Nanobody designs against a YtkA-like protein

The target is a YtkA-like protein from Alphaproteobacteria, possibly a single domain of it: MIRCAVWFLIWSSAAFACDVTGQRVNSEVQNAPEVYLSVDEIPLAQPFSLLVSVCSETAVGQMRVDAIMPAHQHGMNYTPKVTALDGRTFRVDDMLFHMPGLWELQVDVDINDQSIFYTSKIALK

The starting binder is a nanobody, with this sequence: EVQLVESGGGLVQTGDSLRLSCAASGSVSSDASMAWFRQAPGKQRELVARVYGDGSTKYADFAKVRFTISRDTAKQTVYLQMSSLRPEDTAVYYCAVTQNIRNYWGQGTQVTVSS

Predicted complex (target, then binder):
Amino acid sequence: MIRCAVWFLIWSSAAFACDVTGQRVNSEVQNAPEVYLSVDEIPLAQPFSLLVSVCSETAVGQMRVDAIMPAHQHGMNYTPKVTALDGRTFRVDDMLFHMPGLWELQVDVDINDQSIFYTSKIALK
Amino acid sequence: EVQLVESGGGLVQTGDSLRLSCAASGSVSSDASMAWFRQAPGKQRELVARVYGDGSTKYADFAKVRFTISRDTAKQTVYLQMSSLRPEDTAVYYCAVTQNIRNYWGQGTQVTVSS
């Protein structure tokens, strides 16, 4: 009985909670963990907060968040504050999109000593 | 700006099928994802199924075999076909649209599965 359980495992999955409510973001890294972004609203030229969930089986290290406007080659004039809420969920405060247009949100996250880069396009009116 | 109206909920018996519909008004991008979530009393809201702008889908494990999500982009409508319903499927089912990282939610439709 016990002997059988020792070797296999089957990964019957350590269940870990990953909030998939938000928008899935893309990485060019194949088989990268899924990342989901969620906000309540994005006010023009006012600070907002964003929730980031990283669906990784291993614990997530540091996260860095930025955004740029590709057409204008401008970023935020503001450094957002990233707070880990648990090993896979982060709150990002002090996001600020100062002009309407196309923004590229960038999330760079450390997983297994590798930085993985995710982007999402956001059209702000 | 986006408003969602769910329909198709109701009281059914174990083993029945039910089709939920959700029509979005306002501007919904073709890149938006549309999804169904559910919340049973005393439990956290959970994903049932999602369809992304590229047509790919994601299902919760409990839904993989019994439920099918589909969308009609021209009508801005998402459907959930539910088969072989069980009492544990009893919940309020919410439609969601996600675009520009914002979530828009409907008010929900009750599905009750009696034994």
């Amino acid at each position: 009985m016990i002997r059988c359980a020792v070797w296999f495992l089957i990964w019957s999955s350590a269940a870990f909670a990953c909030d998939v409510t938000g928008q899935r973001v893309n990485s060019e890294v194949q088989n990268a963990p899924e990342v989901y972004l969620s906000v309540d609203e994005i006010p023009l030229a006012q600070p907002f907060s964003l929730l980031v969930s990283v669906c990784s089986e291993t614990a997530v290290g540091q996260m860095r968040v930025d955004a740029i406007m590709p057409a204008h080659q401008h970023g935020m004039n503001y450094t957002p504050k990233v707070t880990a809420l648990d090993g896979r969920t982060f709150r990002v405060d002090d996001m600020l999109f100062h002009m309407p247009g196309l923004w590229e949100l960038q999330v760079d996250v450390d997983i297994n000593d590798q930085s993985i880069f995710y982007t999402s396009k956001i059209a702000l009116k | 700006e986006v408003q969602l109206v769910e329909s198709g909920g109701g009281l059914v018996q174990t083993g029945d099928s039910l089709r939920l519909s959700c029509a979005a008004s306002g501007s919904v991008s073709s890149d938006a994802s549309m999804a169904w979530f559910r919340q049973a009393p005393g439990k956290q809201r959970e994903l049932v199924a999602r369809v992304y702008g590229d047509g790919s889908t994601k299902y919760a494990d409990f839904a993989k075999v019994r439920f099918t999500i589909s969308r009609d982009t021209a009508k801005q409508t998402v459907y959930l076909q539910m088969s072989s319903l069980r009492p544990e499927d009893t919940a309020v089912y919410y439609c969601a649209v996600t675009q520009n990282i914002r979530n828009y939610w409907g008010q929900g439709t009750q599905v009750t599965v009696s034994s």

The nanobody's CDR3 lies along the target's strand around S38 and V39, with binder I101 resting among hydrophobic side chains. CDR2 reaches target R24, E34 and Y36, while framework residues F37, L47 and W105 cover the target loop at V20 and T21. Numbering runs sequentially along each chain rather than by an antibody scheme.

All structures and outcomes here come from computation, not measurement. Each design is made from, and compared with, the best one so far, called the template.

Design 1. I101V shortens a CDR3 side chain that touches target Q23, L37, V39, I42 and I122, while its backbone hydrogen-bonds to Q23 and V39. Predicted binding by the variant trails far behind the template's. No reliable pose emerges. Valine is only a methylene smaller, which suggests that this hydrophobic pocket needs to be filled closely.

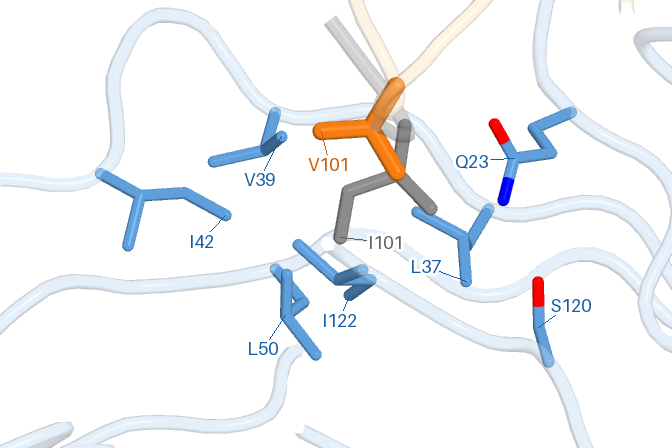
I101V beside target L37, V39, I42 and I122, with the old side chain gray, the new one orange and target residues blue. Dashes in these pictures mark polar contacts in a single prediction; the description keeps to bonds found in a majority of the models.

Design 2. R50S+N100K replaces a CDR2 arginine that hydrogen-bonds to the target backbone at V20 and T21, and a CDR3 asparagine bonded to target Q23 and A123. Following these replacements, predicted binding is sharply reduced. The complex cannot be modelled with confidence. Serine may be too short, or lysine a poor substitute for the amide, but the effects cannot be separated.

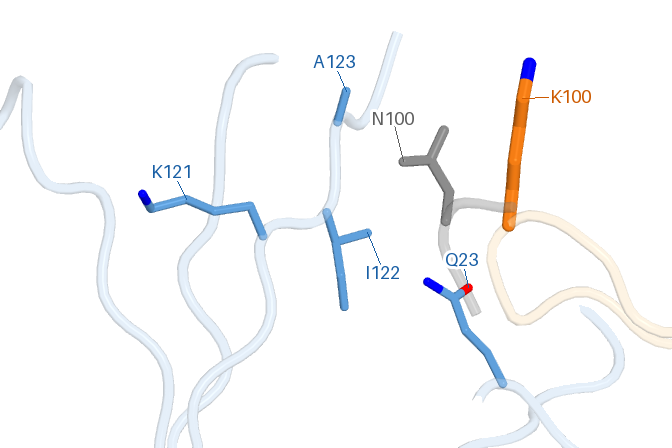
N100K with target Q23, K121, I122 and A123.

Design 3. R50Q+T98S changes the same arginine, along with a CDR3 threonine that leans on target Q23. Compared with the template, this pair produces much looser predicted binding. The placement is uncertain. Glutamine gives up charge and reach, and serine a methyl group; either loss could matter.

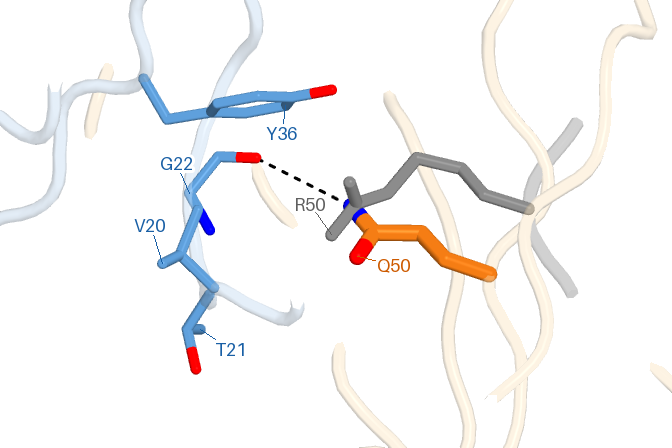
R50Q with target V20, T21, G22 and Y36.

Design 4. N100F+R102K alters the asparagine bonded to target Q23 and A123, and a CDR3 arginine that touches target E41 and bonds to the D40 backbone. The predicted effect on binding is a large reduction. There is no dependable structure to inspect. Lysine keeps the charge, whereas phenylalanine cannot reproduce the amide's hydrogen bonding, though this pair does not isolate either.

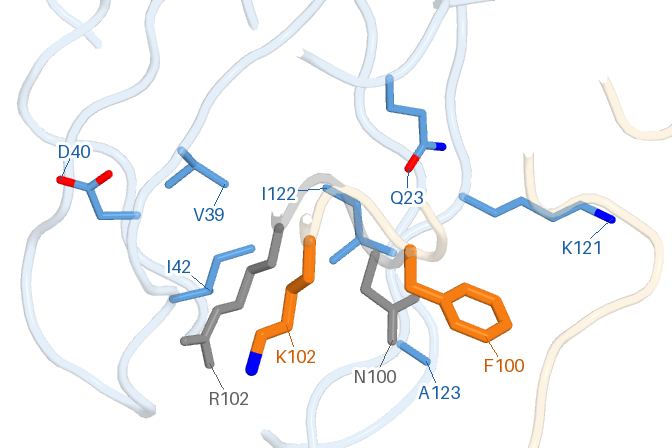
N100F+R102K with target Q23, D40, I42 and A123.

Design 5. I101M+N103R replaces the isoleucine in the target's pocket and a CDR3 asparagine that hydrogen-bonds to target S38. Should both replacements be made, recognition is predicted to deteriorate greatly. The binder finds no convincing position. Flexible methionine may fit less well than branched isoleucine, and arginine may be too long beside the strand.

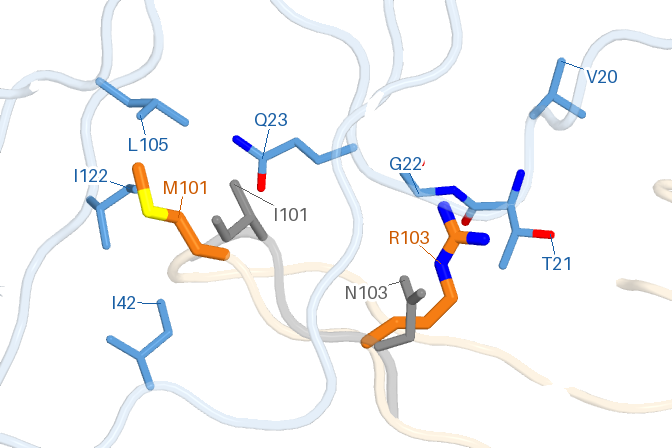
I101M+N103R laid onto the template's pose, with target T21, Q23, I42 and I122.

Design 6. S29F+Y52S changes a CDR1 serine with no lasting target contact and a CDR2 tyrosine that lies against target R24 and hydrogen-bonds to Y36. Predicted binding by this variant falls below the template's. F29 makes no lasting contact either, and S52 only grazes target R24, although binder L47 gains contact with target D19, and binder R50 with target Y36. Lost coverage of R24 may contribute, but an indirect effect of F29 remains possible.

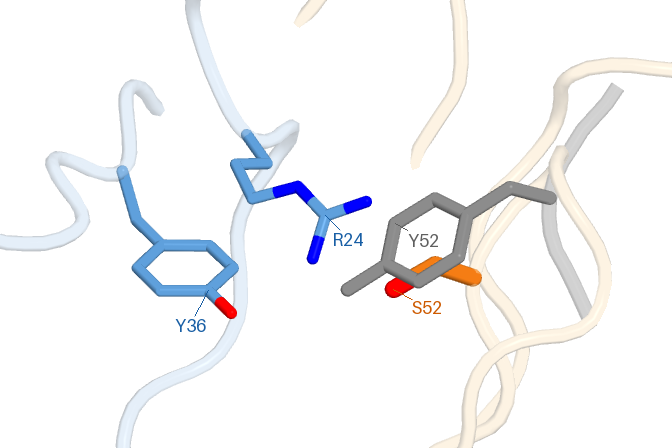
Y52S with target R24 and Y36.

Design 7. N103T replaces only the asparagine bonded to target S38. Following this replacement, predicted binding is enhanced, and the design becomes the template. The threonine hydrogen-bonds to the target backbone at T21 instead. Its compact, branched side chain favors an extended backbone, which may suit a segment lying along a target strand.

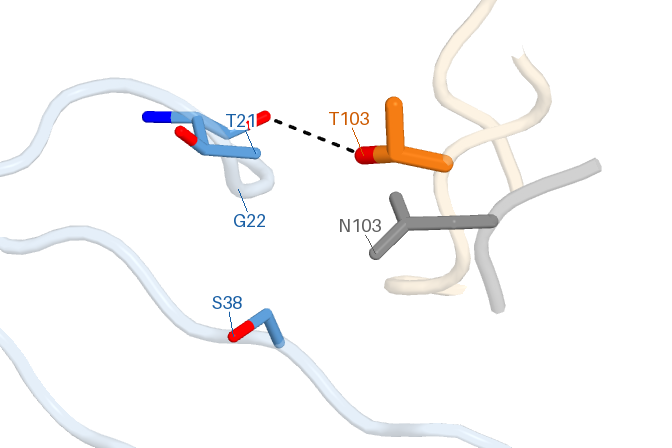
N103T with target T21, G22 and S38.

Design 8. Y52V+R102I replaces the tyrosine resting on target R24 and the arginine that now touches target D40 and bonds to its backbone. Compared with the template, the pair produces tighter predicted binding, and both replacements are carried forward. V52 only brushes target R24 and Y36, while I102 settles against target V39 and I42. Binder S33 and R50 gain bonds to the target backbone at G22 and C18, while binder K58 loses its salt bridge to target E34, and binder T103 its bond to target T21. Extending the hydrophobic contact beside binder I101 is a plausible explanation, though neither replacement is tested alone.

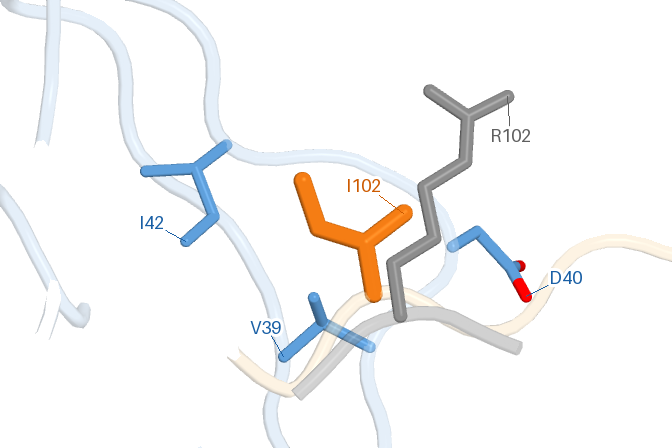
R102I with target V39, D40 and I42.

Design 9. S56H+T103D changes a CDR2 serine at the fringe of target R24, and the threonine that in this template bonds to target S38 and pairs backbones with V39. The effect on predicted binding is a steep reduction. No trustworthy pose results. Aspartate favors strands less than threonine does and may be repelled by target D40, but the histidine could also contribute.

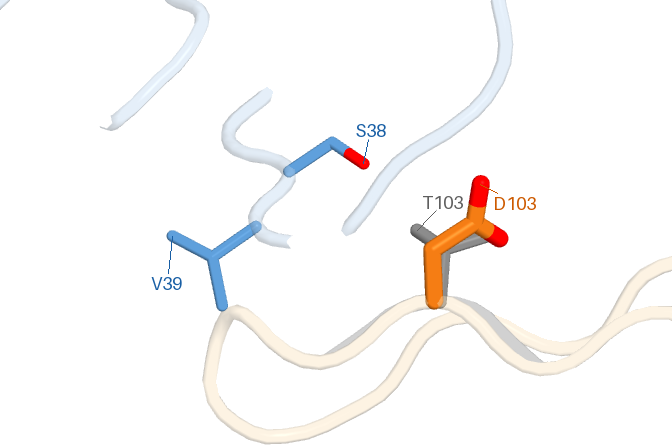
T103D laid onto the template's pose, with target S38 and V39.

Design 10. R50M+K58R changes two CDR2 residues. Binder R50 now bonds to the target backbone at C18 and V20, forms a salt bridge with E34, and both touches and bonds to Y36; binder K58 pairs with target D19. With both replacements, recognition is predicted to improve, making this the new template. M50 lies against target Y36, and R58 takes over the bridge to E34 despite approaching the like-charged target R24. Binder L47 gains a backbone bond to target D19. The pair may divide the work well, with methionine covering the ring and arginine meeting the acid.

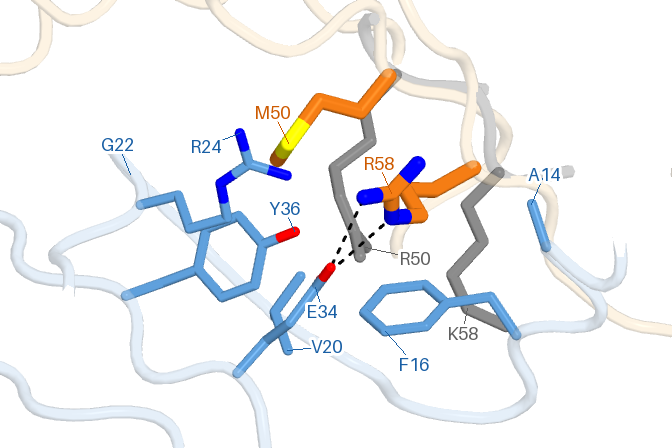
R50M+K58R with target V20, R24, E34 and Y36.

Design 11. S33F+T103D replaces a CDR1 serine bonded to the target's G22 backbone and the threonine bonded to target S38 and V39. Predicted binding by the variant is far weaker than the template's. Its pose is unresolved. Phenylalanine removes a hydroxyl and may crowd the target loop. The aspartate, shared with design 9, is also suspect, though never tested alone.

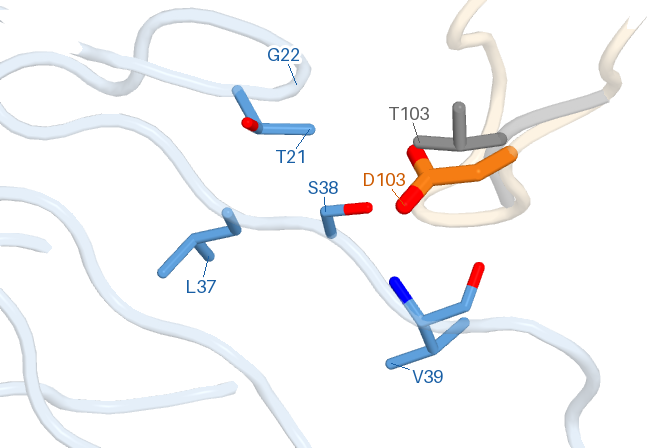
T103D laid onto the template's pose, with target G22, S38 and V39.

Design 12. R58Y replaces the arginine that bridges to target E34 and sits near target R24. Following this replacement, predicted binding is greatly reduced. The model offers no firm placement. Tyrosine removes any repulsion from R24 but cannot form a salt bridge, suggesting that the attraction to E34 matters more.

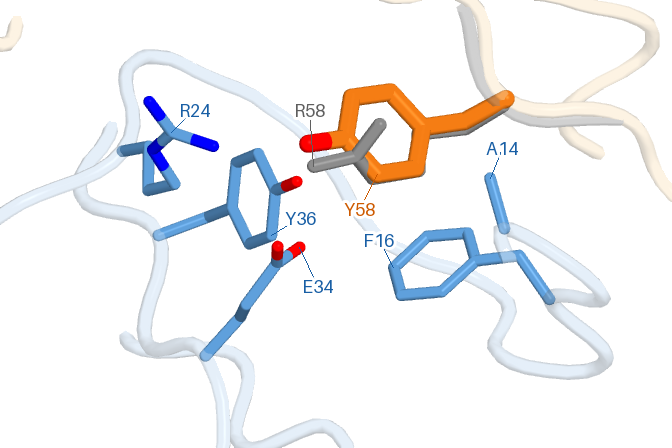
R58Y laid onto the template's pose, with target R24, E34 and Y36.

Design 13. R58K+T103N restores the starting residues at the position facing target E34 and the one bonded to target S38 and V39. Compared with the template, this produces much looser predicted binding. K58 keeps the salt bridge. N103 keeps the backbone pairing but bonds to target D40 instead of S38, and binder I102 loses contact with target V39. A less favorable CDR3 fit would agree with design 7, although the lysine may share responsibility.

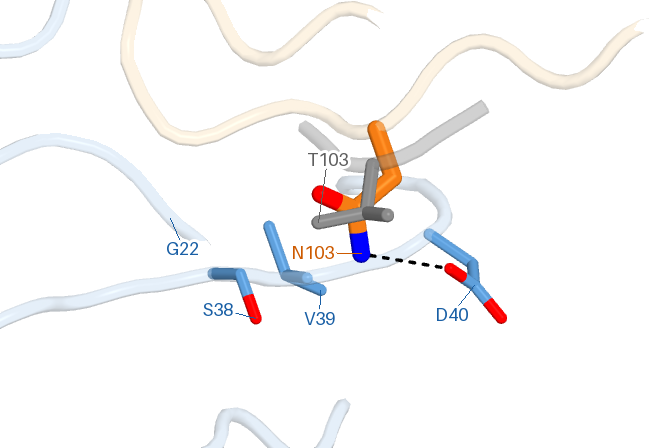
T103N with target G22, S38, V39 and D40.

Design 14. V52T+I101D changes the valine now resting on target R24 and the isoleucine among target L37, V39, I42 and I122. The predicted effect on binding is a severe reduction. No credible complex is obtained. Threonine resembles valine in shape, so the likelier cause is the cost of burying aspartate's charge in a hydrophobic pocket.

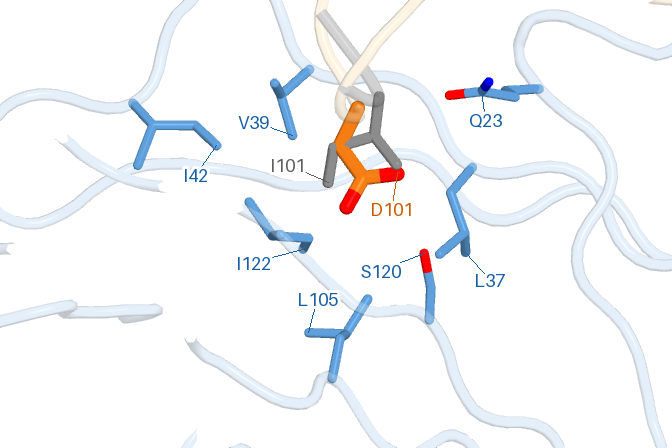
I101D laid onto the template's pose, with target L37, V39, I42 and I122.

Design 15. T98W+N100F replaces the threonine against target G22 and Q23, and the asparagine bonded to target Q23 and A123. Should both be made, recognition is predicted to deteriorate markedly. W98 spreads across target T21, G22, Q23 and S38, and F100 touches target I122 and A123. However, the hydrogen bond to A123 disappears, as do those from binder T103 to target S38 and binder L47 to target D19. The added bulk apparently fails to make up for them.

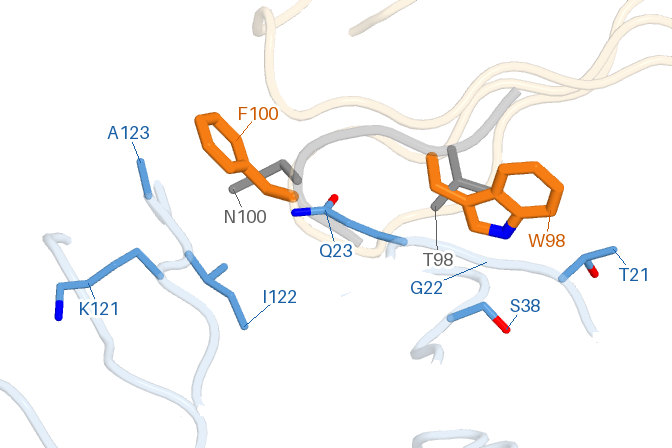
T98W+N100F with target T21, Q23, S38, I122 and A123.

Design 16. N100F alone replaces the asparagine bonded to target Q23 and A123. Predicted binding by this variant trails the template's by a wide margin. F100 keeps its backbone bond to Q23 but loses the bond to the A123 backbone. That points to the amide's importance, consistent with designs 2, 4 and 15.

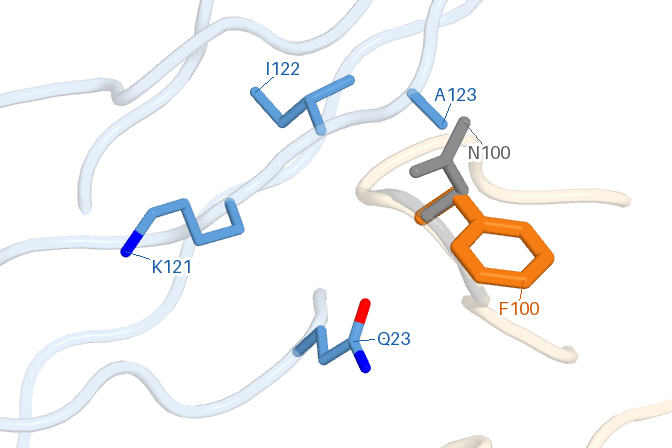
N100F with target Q23, K121, I122 and A123.

The best overall is design 10, carrying R50M+Y52V+K58R+R102I+N103T. Its interface is confidently modelled, and its predicted binding is far better than the starting design's.

Its sequence is: EVQLVESGGGLVQTGDSLRLSCAASGSVSSDASMAWFRQAPGKQRELVAMVVGDGSTRYADFAKVRFTISRDTAKQTVYLQMSSLRPEDTAVYYCAVTQNIITYWGQGTQVTVSS

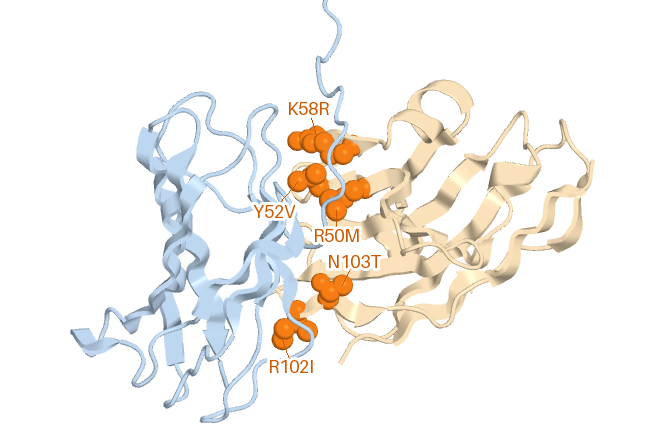
The final complex, with the target pale blue, the binder pale orange and side chains that differ from the start as orange spheres.

The predictions favor a CDR3 that pairs with the target backbone at V39 and fits closely beside it. Binder position 101 prefers isoleucine in the pocket of target L37, V39, I42 and I122. Position 100 prefers asparagine, bonding to the target's A123 backbone, and position 103 prefers threonine near target S38. Isoleucine at 102 appears to extend the hydrophobic patch.

In CDR2, the predictions favor a positive residue at 58 facing target E34, with arginine there accompanied by methionine at 50 against target Y36. Valine suffices at 52, alongside I102.

The clearest replacements to avoid, each tested alone, are valine at binder position 101, phenylalanine at 100 and tyrosine at 58. Paired replacements also caution against charge at 100, 101 or 103, and large aromatic residues at 33 or 98.